Side-chain substitutions in a nanobody against a truncated hemoglobin

The surface covered by the starting nanobody comprised an acidic helical stretch, a neighbouring hydrophobic patch, and a short loop leading into another helix. It belonged to a group III truncated hemoglobin from Chitiniphilus. All structures and changes in binding described here were computed, and none was checked by experiment.

Target sequence: MSSLAYAIGIDRIMAVIDDFIDVASQHPVMIALISRAPAATPWRQRLLAFWYAALDGESYRLAARNDEASLFNLVGSSEWRTLDEVLRGAIERNLPPYLARQWDRRLDSIGESIPG

Starting nanobody sequence: QVQLVESGGGPVEAGGSLRLSCAASGRTFGIRRMAWFRQAPGKEREFLSVLNLRFSVTSIADSVKGRFTMSRDPAKITVYLQMNGLKPEDTAVYYCAAVKIPEGFLLRLPEDYDDWGQGTQVTVSS

Modelled complex:
């Protein structure tokens, strides 16, 4: 049984993350959110670790618990909507539609379980 | 692999203006951010401004907001720092920096950048 992480592949996961960082780094709502975290936070590595685990079928909460400065710990429900939109854009730009829909569904599931 | 060359520094009287340039050459493919820092004698390098090359959008440090403006040449990988209302406190070596793979969002620390120029001296007299 292959995981979604394996089907997408690490290079494409990294492309989504790099695109997300580019867009979020100049988005006013995302800048305000990101500024709550320590300036030296290695977001690329943390996002990769989180999403690889979440796409590999592991619990996103386990990955987030291992990351004290995780984006999910800093986001309320209104900011989550903006993060979700920016991330979906990056997913859809970097993946074929079949794989993008599967990642989008995983993101739907995560959004439903994050306390608002 | 990336060569950054700053120019445009020099002596200037208080209240004056300078425009610094930084030209990138060599293996410039994939540069995603370019930034300006400065270092006054006895102090650590201070972040001034960063430009996102994909969107041509800049962010500037609060300490110089309203006086300094970062911009780019649309035709080449060259960035500028326009400095107005210069004060003796602005006396420093000004550095250009670049990075291909940002590890974070804000990129305000020297450690966020892989490539650096040798700097250009700005000296503001009273």

Residues were numbered sequentially along each chain, without an antibody numbering scheme. At the start, binder R32 and R33 in CDR1 and R54 in CDR2 formed salt bridges with the target's acidic stretch of D18, D19 and D22. CDR3 placed F105 on the hydrophobic patch and ran alongside target W43 and R44. Each step introduced substitutions into the binder and was compared with the running best.

1. E103W, in CDR3, made predicted binding much weaker. The glutamate had packed against target R44 and formed a salt bridge with it, while its backbone hydrogen-bonded to those of W43 and R44. The variant could not be placed reliably, and the starting design was kept. A bulky aromatic ring may have suited this polar site poorly.

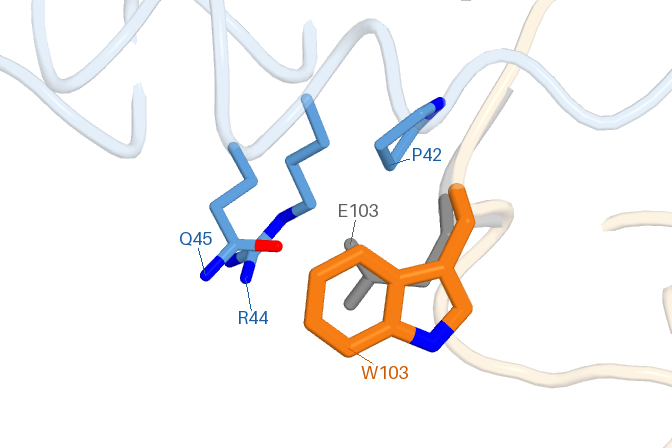
Binder E103W beside target P42, R44 and Q45, with the old side chain gray, the new one orange and target residues blue. Throughout, dashed lines are the polar contacts of just the one model drawn; the text follows the consensus of the predictions, so the two can differ.

2. With G104N, also in CDR3, predicted binding was stronger. Glycine had only grazed target I21, T41 and W43, whereas asparagine hydrogen-bonded to the backbone of A39. Its amide probably helped by supplying a partner for a backbone group that glycine had left unused. This variant became the running best.

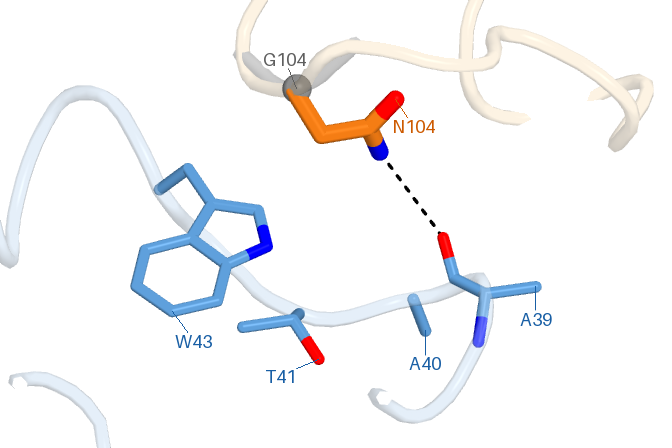
Binder G104N with target A39, A40, T41 and W43.

3. F55Q+E103Q gave weaker predicted binding and was dropped. In CDR2, position 55 exchanged packing on target D22 and V23 for a hydrogen bond to Q26. Q103 kept the backbone pairing but lost the salt bridge and packing with R44. Binder R32 and R54 also lost their salt bridges to D18 and D19, respectively, and the hydrogen bond from binder N52 moved from the backbone of D22 to its side chain. The cost could not be assigned to either substitution alone.

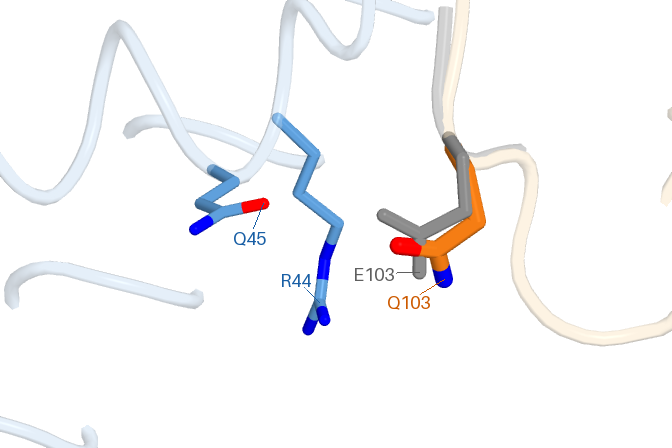
Binder E103Q with target R44 and Q45.

4. Predicted binding was essentially unchanged by L106I in CDR3. Leucine had rested on target I31 and I34, and isoleucine retained only I31. Binder R32 lost its salt bridge to D18, and binder L109 left A39 and A40. These losses carried no evident penalty, suggesting that the contacts were peripheral. The running best retained leucine.

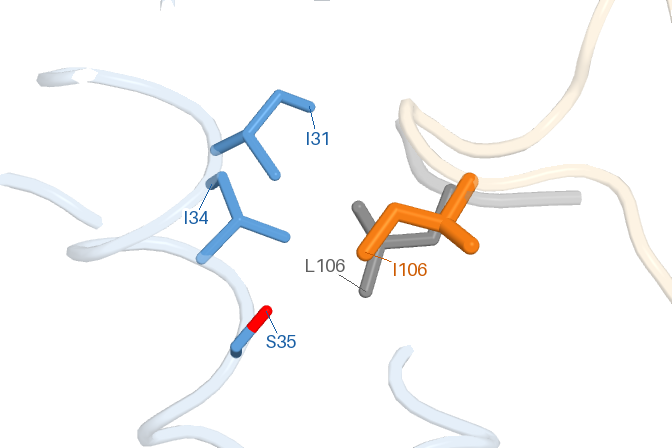
Binder L106I with target I31, I34 and S35.

5. F55Y+L106Y led to far weaker predicted binding and was not retained. F55 had lain against target D22 and V23, and L106 against I31 and I34, but the variant had no dependable bound arrangement. An added hydroxyl at 55 or a larger ring at 106 could have disturbed this packing, although the two effects were not separated.

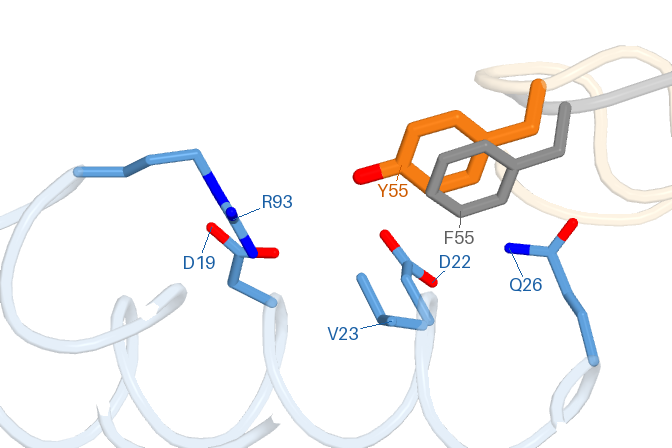
Binder F55Y with target D19, D22, V23, Q26 and R93.

6. After P102Q in CDR3, predicted binding was much weaker, and the proline was kept. It had made only glancing contact with target I21 and R44, yet its replacement left the placement of the nanobody uncertain. Direct contacts did not explain this. Proline restricts backbone rotation, so it may have held the loop in a shape that presented the following residues to the target.

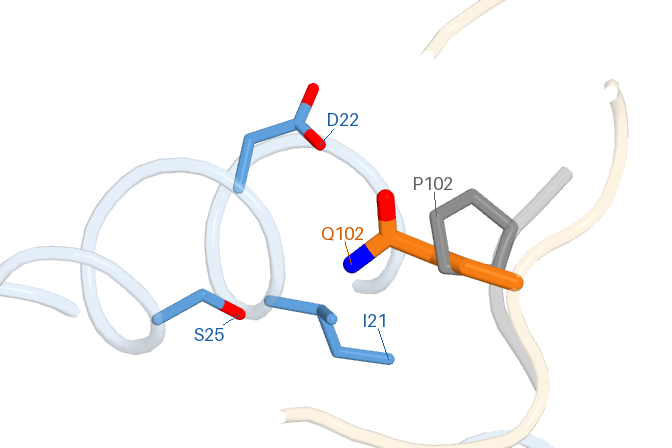
Binder P102Q with target I21, D22 and S25.

7. E103L left predicted binding far weaker and was discarded. The backbone hydrogen bonds to target W43 and R44 survived, but the side chain no longer packed on R44 or paired with its charge. Backbone pairing was therefore insufficient by itself. Together with the tryptophan variant, this suggested that a hydrophobic side chain was unfavorable here.

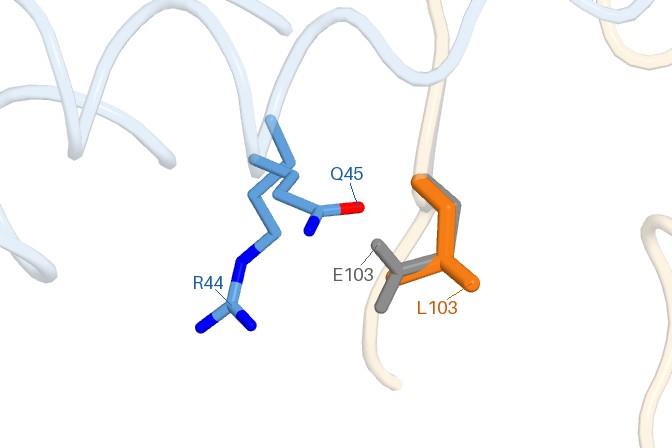
Binder E103L with target R44 and Q45.

8. The combination E103L+L109F likewise produced much weaker predicted binding. L103 again kept only its backbone hydrogen bonds. At CDR3 position 109, leucine had packed on target A39 and A40, while phenylalanine touched only A39. Since E103L alone was already very costly, the result showed little about L109F except that it did not compensate. Neither substitution was carried forward.

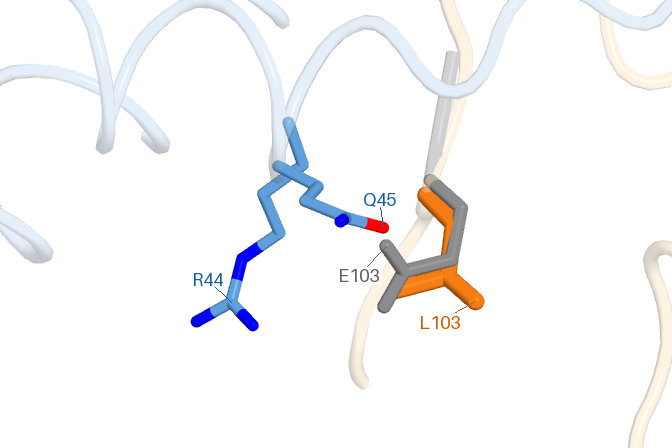
Binder E103L, from the double variant, with target R44 and Q45.

9. Predicted binding became much weaker with R54W in CDR2. Arginine had bridged target D19 and D22 and packed on D22, despite lying near the like charge of target R93. The tryptophan variant yielded no trustworthy complex and was set aside. Pairing with the aspartates, which a neutral indole cannot reproduce, apparently outweighed any repulsion from R93.

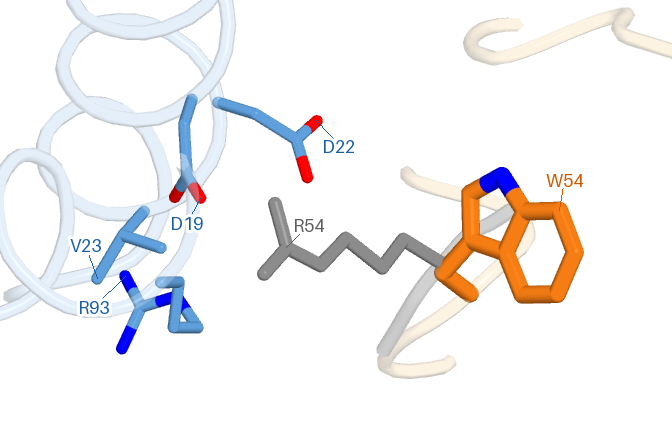
Binder R54W with target D19, D22, V23 and R93.

10. R33H, in CDR1, resulted in far weaker predicted binding, so arginine stayed. R33 had formed a salt bridge with target D22 and a hydrogen bond with S25. With histidine, no binding geometry was well supported. Being shorter and mostly uncharged at neutral pH, histidine probably could not serve both partners.

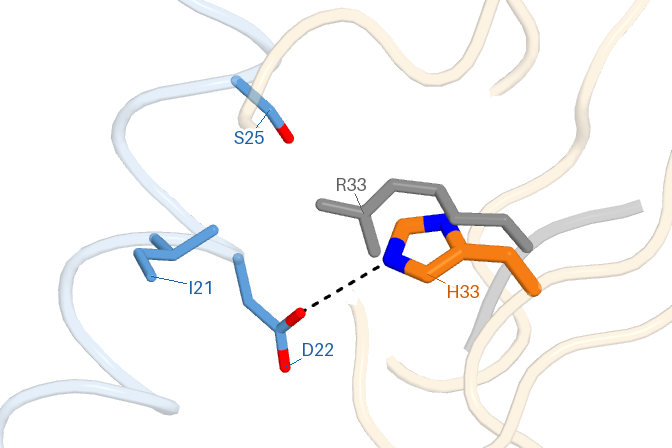
Binder R33H with target I21, D22 and S25.

11. For I101Y+F105T, both in CDR3, predicted binding was much weaker. I101 had packed on target R44, and F105 had nestled among F20, I21, A24, S25, I34, W43 and L47. The variant lacked a reliable placement and was abandoned. A small, polar threonine would plausibly leave this largely hydrophobic site underfilled, though the tyrosine at 101 may also have contributed.

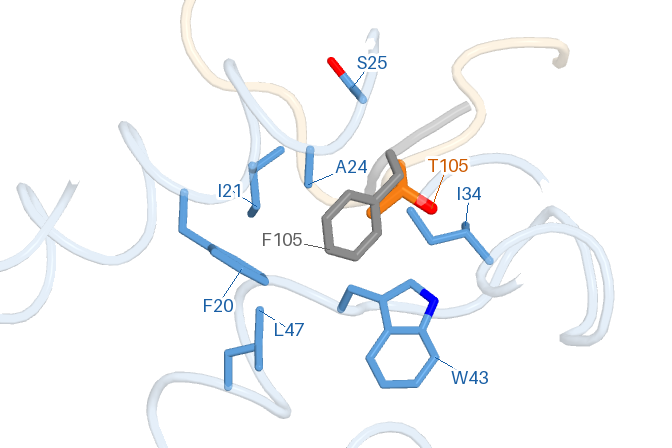
Binder F105T, overlaid on the earlier design's pose, with target F20, I21, A24, S25, I34, W43 and L47.

12. V57T+P110E made predicted binding stronger, and both substitutions entered the running best. In CDR2, valine had packed on target Q26, which threonine only brushed. Position 110 in CDR3 had no persistent target contact before or after. Binder N52 gained a hydrogen bond to S25, while binder R32 lost its salt bridge to D18. The new bond may have helped, but the contacts offered no clear explanation, and neither substitution was tested alone.

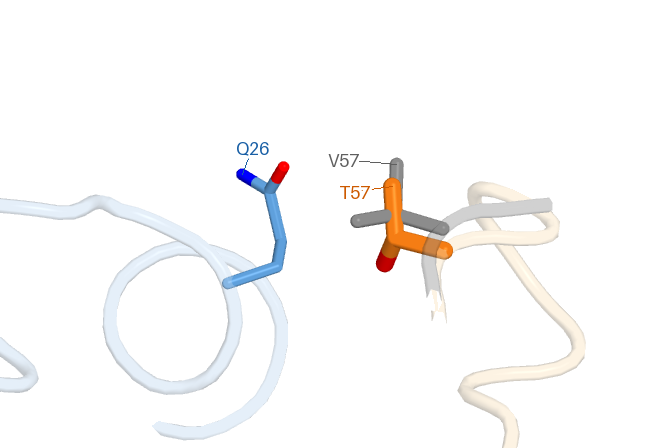
Binder V57T with target Q26.

13. Far weaker predicted binding followed P102F+N104D+F105K+L106V, which was rejected. This removed the CDR3 proline, the packing of N104 on target W43, the ring of F105 from the hydrophobic patch, and the leucine resting on I34. No convincing complex emerged. Burying a lysine among nonpolar residues would be expected to be costly, as might losing the proline, but individual effects could not be resolved.

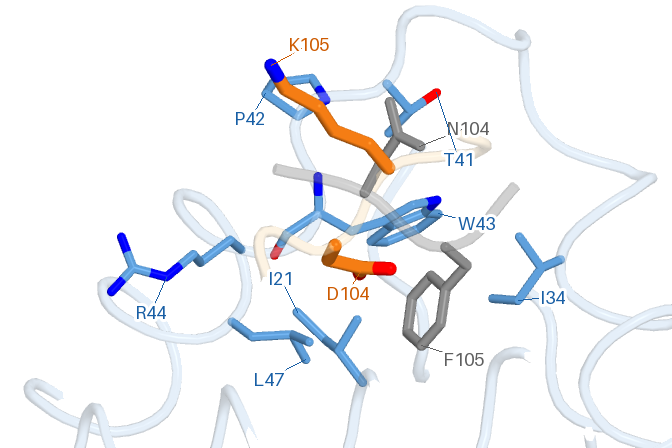
Binder F105K and N104D, overlaid on the earlier design's pose, with target I21, I34, T41, P42, W43, R44 and L47.

14. With F29D+L53M+E103K+L106I, predicted binding was stronger, and the set became the running best. Positions 29 in CDR1 and 53 in CDR2 made no lasting target contact in either form, and I106 packed on target I34 as leucine had. K103 retained backbone pairing with R44 but lost that with W43, along with the salt bridge and packing on R44. Binder N104 gained a hydrogen bond to the backbone of T41, and binder L109 left A39 and A40. No single substitution could be credited, but the salt bridge at 103 was evidently dispensable in this setting. Lysine, being flexible and readily solvated, may have been accommodated where hydrophobic residues were not.

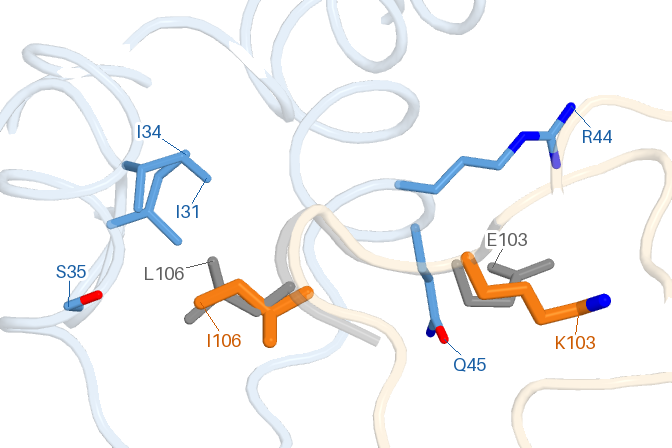
Binder E103K and L106I with target I31, I34, S35, R44 and Q45.

15. R33P made predicted binding far weaker and was not adopted. The arginine had still engaged target D22 and S25, and without it the nanobody could not be positioned with confidence. Proline has neither a charge nor a hydrogen-bond donor and may also have distorted CDR1. As with histidine, the result pointed to a need for a long, positively charged side chain.

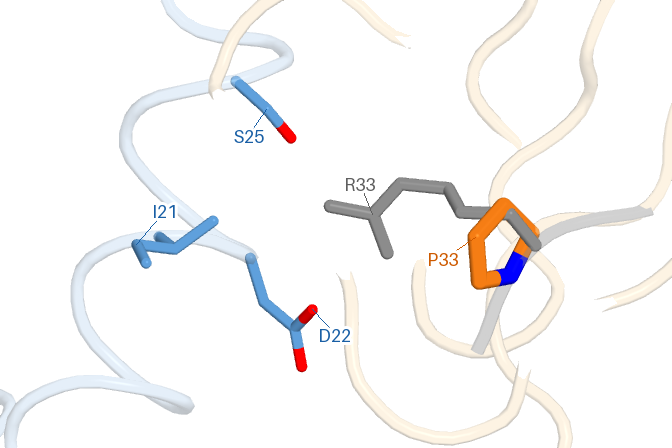
Binder R33P, overlaid on the earlier design's pose, with target I21, D22 and S25.

16. Predicted binding was much weaker for N52R+F55T+T57V+F105Y, leaving the running best unchanged. N52 had hydrogen-bonded to the backbone of target D22, F55 had covered D22, V23 and Q26, T57 had skimmed Q26, and F105 had occupied the hydrophobic patch. The variant's position on the target was unresolved. Crowding at 52, lost packing at 55 and a buried hydroxyl at 105 were all possible causes.

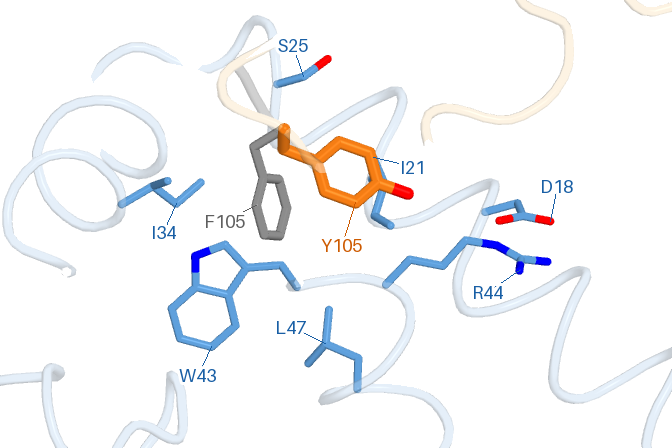
Binder F105Y, overlaid on the earlier design's pose, with target D18, I21, S25, I34, W43, R44 and L47.

17. R54S gave much weaker predicted binding and was discarded. Serine hydrogen-bonded to target D22 but did not replace arginine's packing there or its salt bridges to D19 and D22. The nanobody shifted, and binder R32 lost the salt bridge it had by then formed with D22. With both a large and a small neutral residue faring poorly, position 54 appeared to depend on charge and reach.

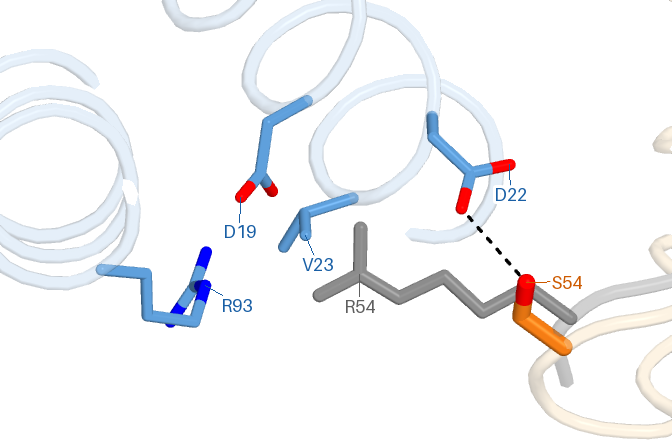
Binder R54S with target D19, D22, V23 and R93.

The best design overall came from step 14 and carried F29D+L53M+V57T+E103K+G104N+L106I+P110E. Its interface was modelled with confidence, and its predicted binding was much stronger than that of the starting nanobody.

Final nanobody sequence: QVQLVESGGGPVEAGGSLRLSCAASGRTDGIRRMAWFRQAPGKEREFLSVLNMRFSTTSIADSVKGRFTMSRDPAKITVYLQMNGLKPEDTAVYYCAAVKIPKNFILRLEEDYDDWGQGTQVTVSS

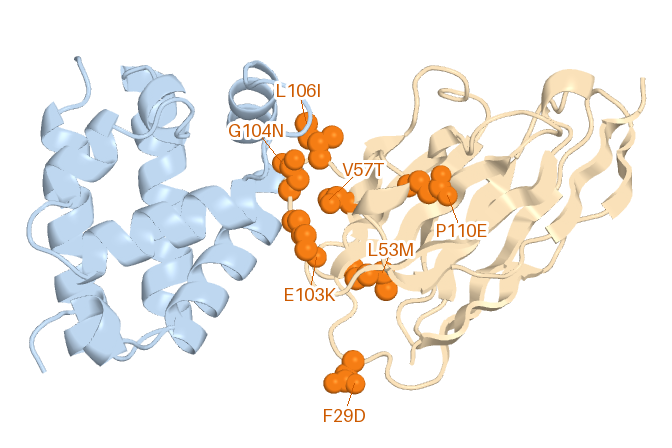
The final complex, with the target pale blue, the binder pale orange and side chains that differ from the start shown as orange spheres.

For this target, the predictions favored long, positively charged side chains facing D19 and D22. Binder R33 and R54 had the clearest support, with R32 and the small polar N52 also engaging D22. They favored phenylalanine at binder position 105, in the patch around target F20, I21, A24, I34, W43 and L47, and at 55, over V23 and Q26, although these positions were varied only in combinations. In CDR3, I101 lay against target R44, and the preferred pattern continued with proline at 102, a charged residue at 103 whose backbone paired with R44, asparagine at 104 to reach the target's loop backbone, and leucine or isoleucine at 106 near I34. The predictions argued against replacing R33, R54 or P102, placing hydrophobic residues at 103 and, less certainly, introducing polar groups at 55 or 105.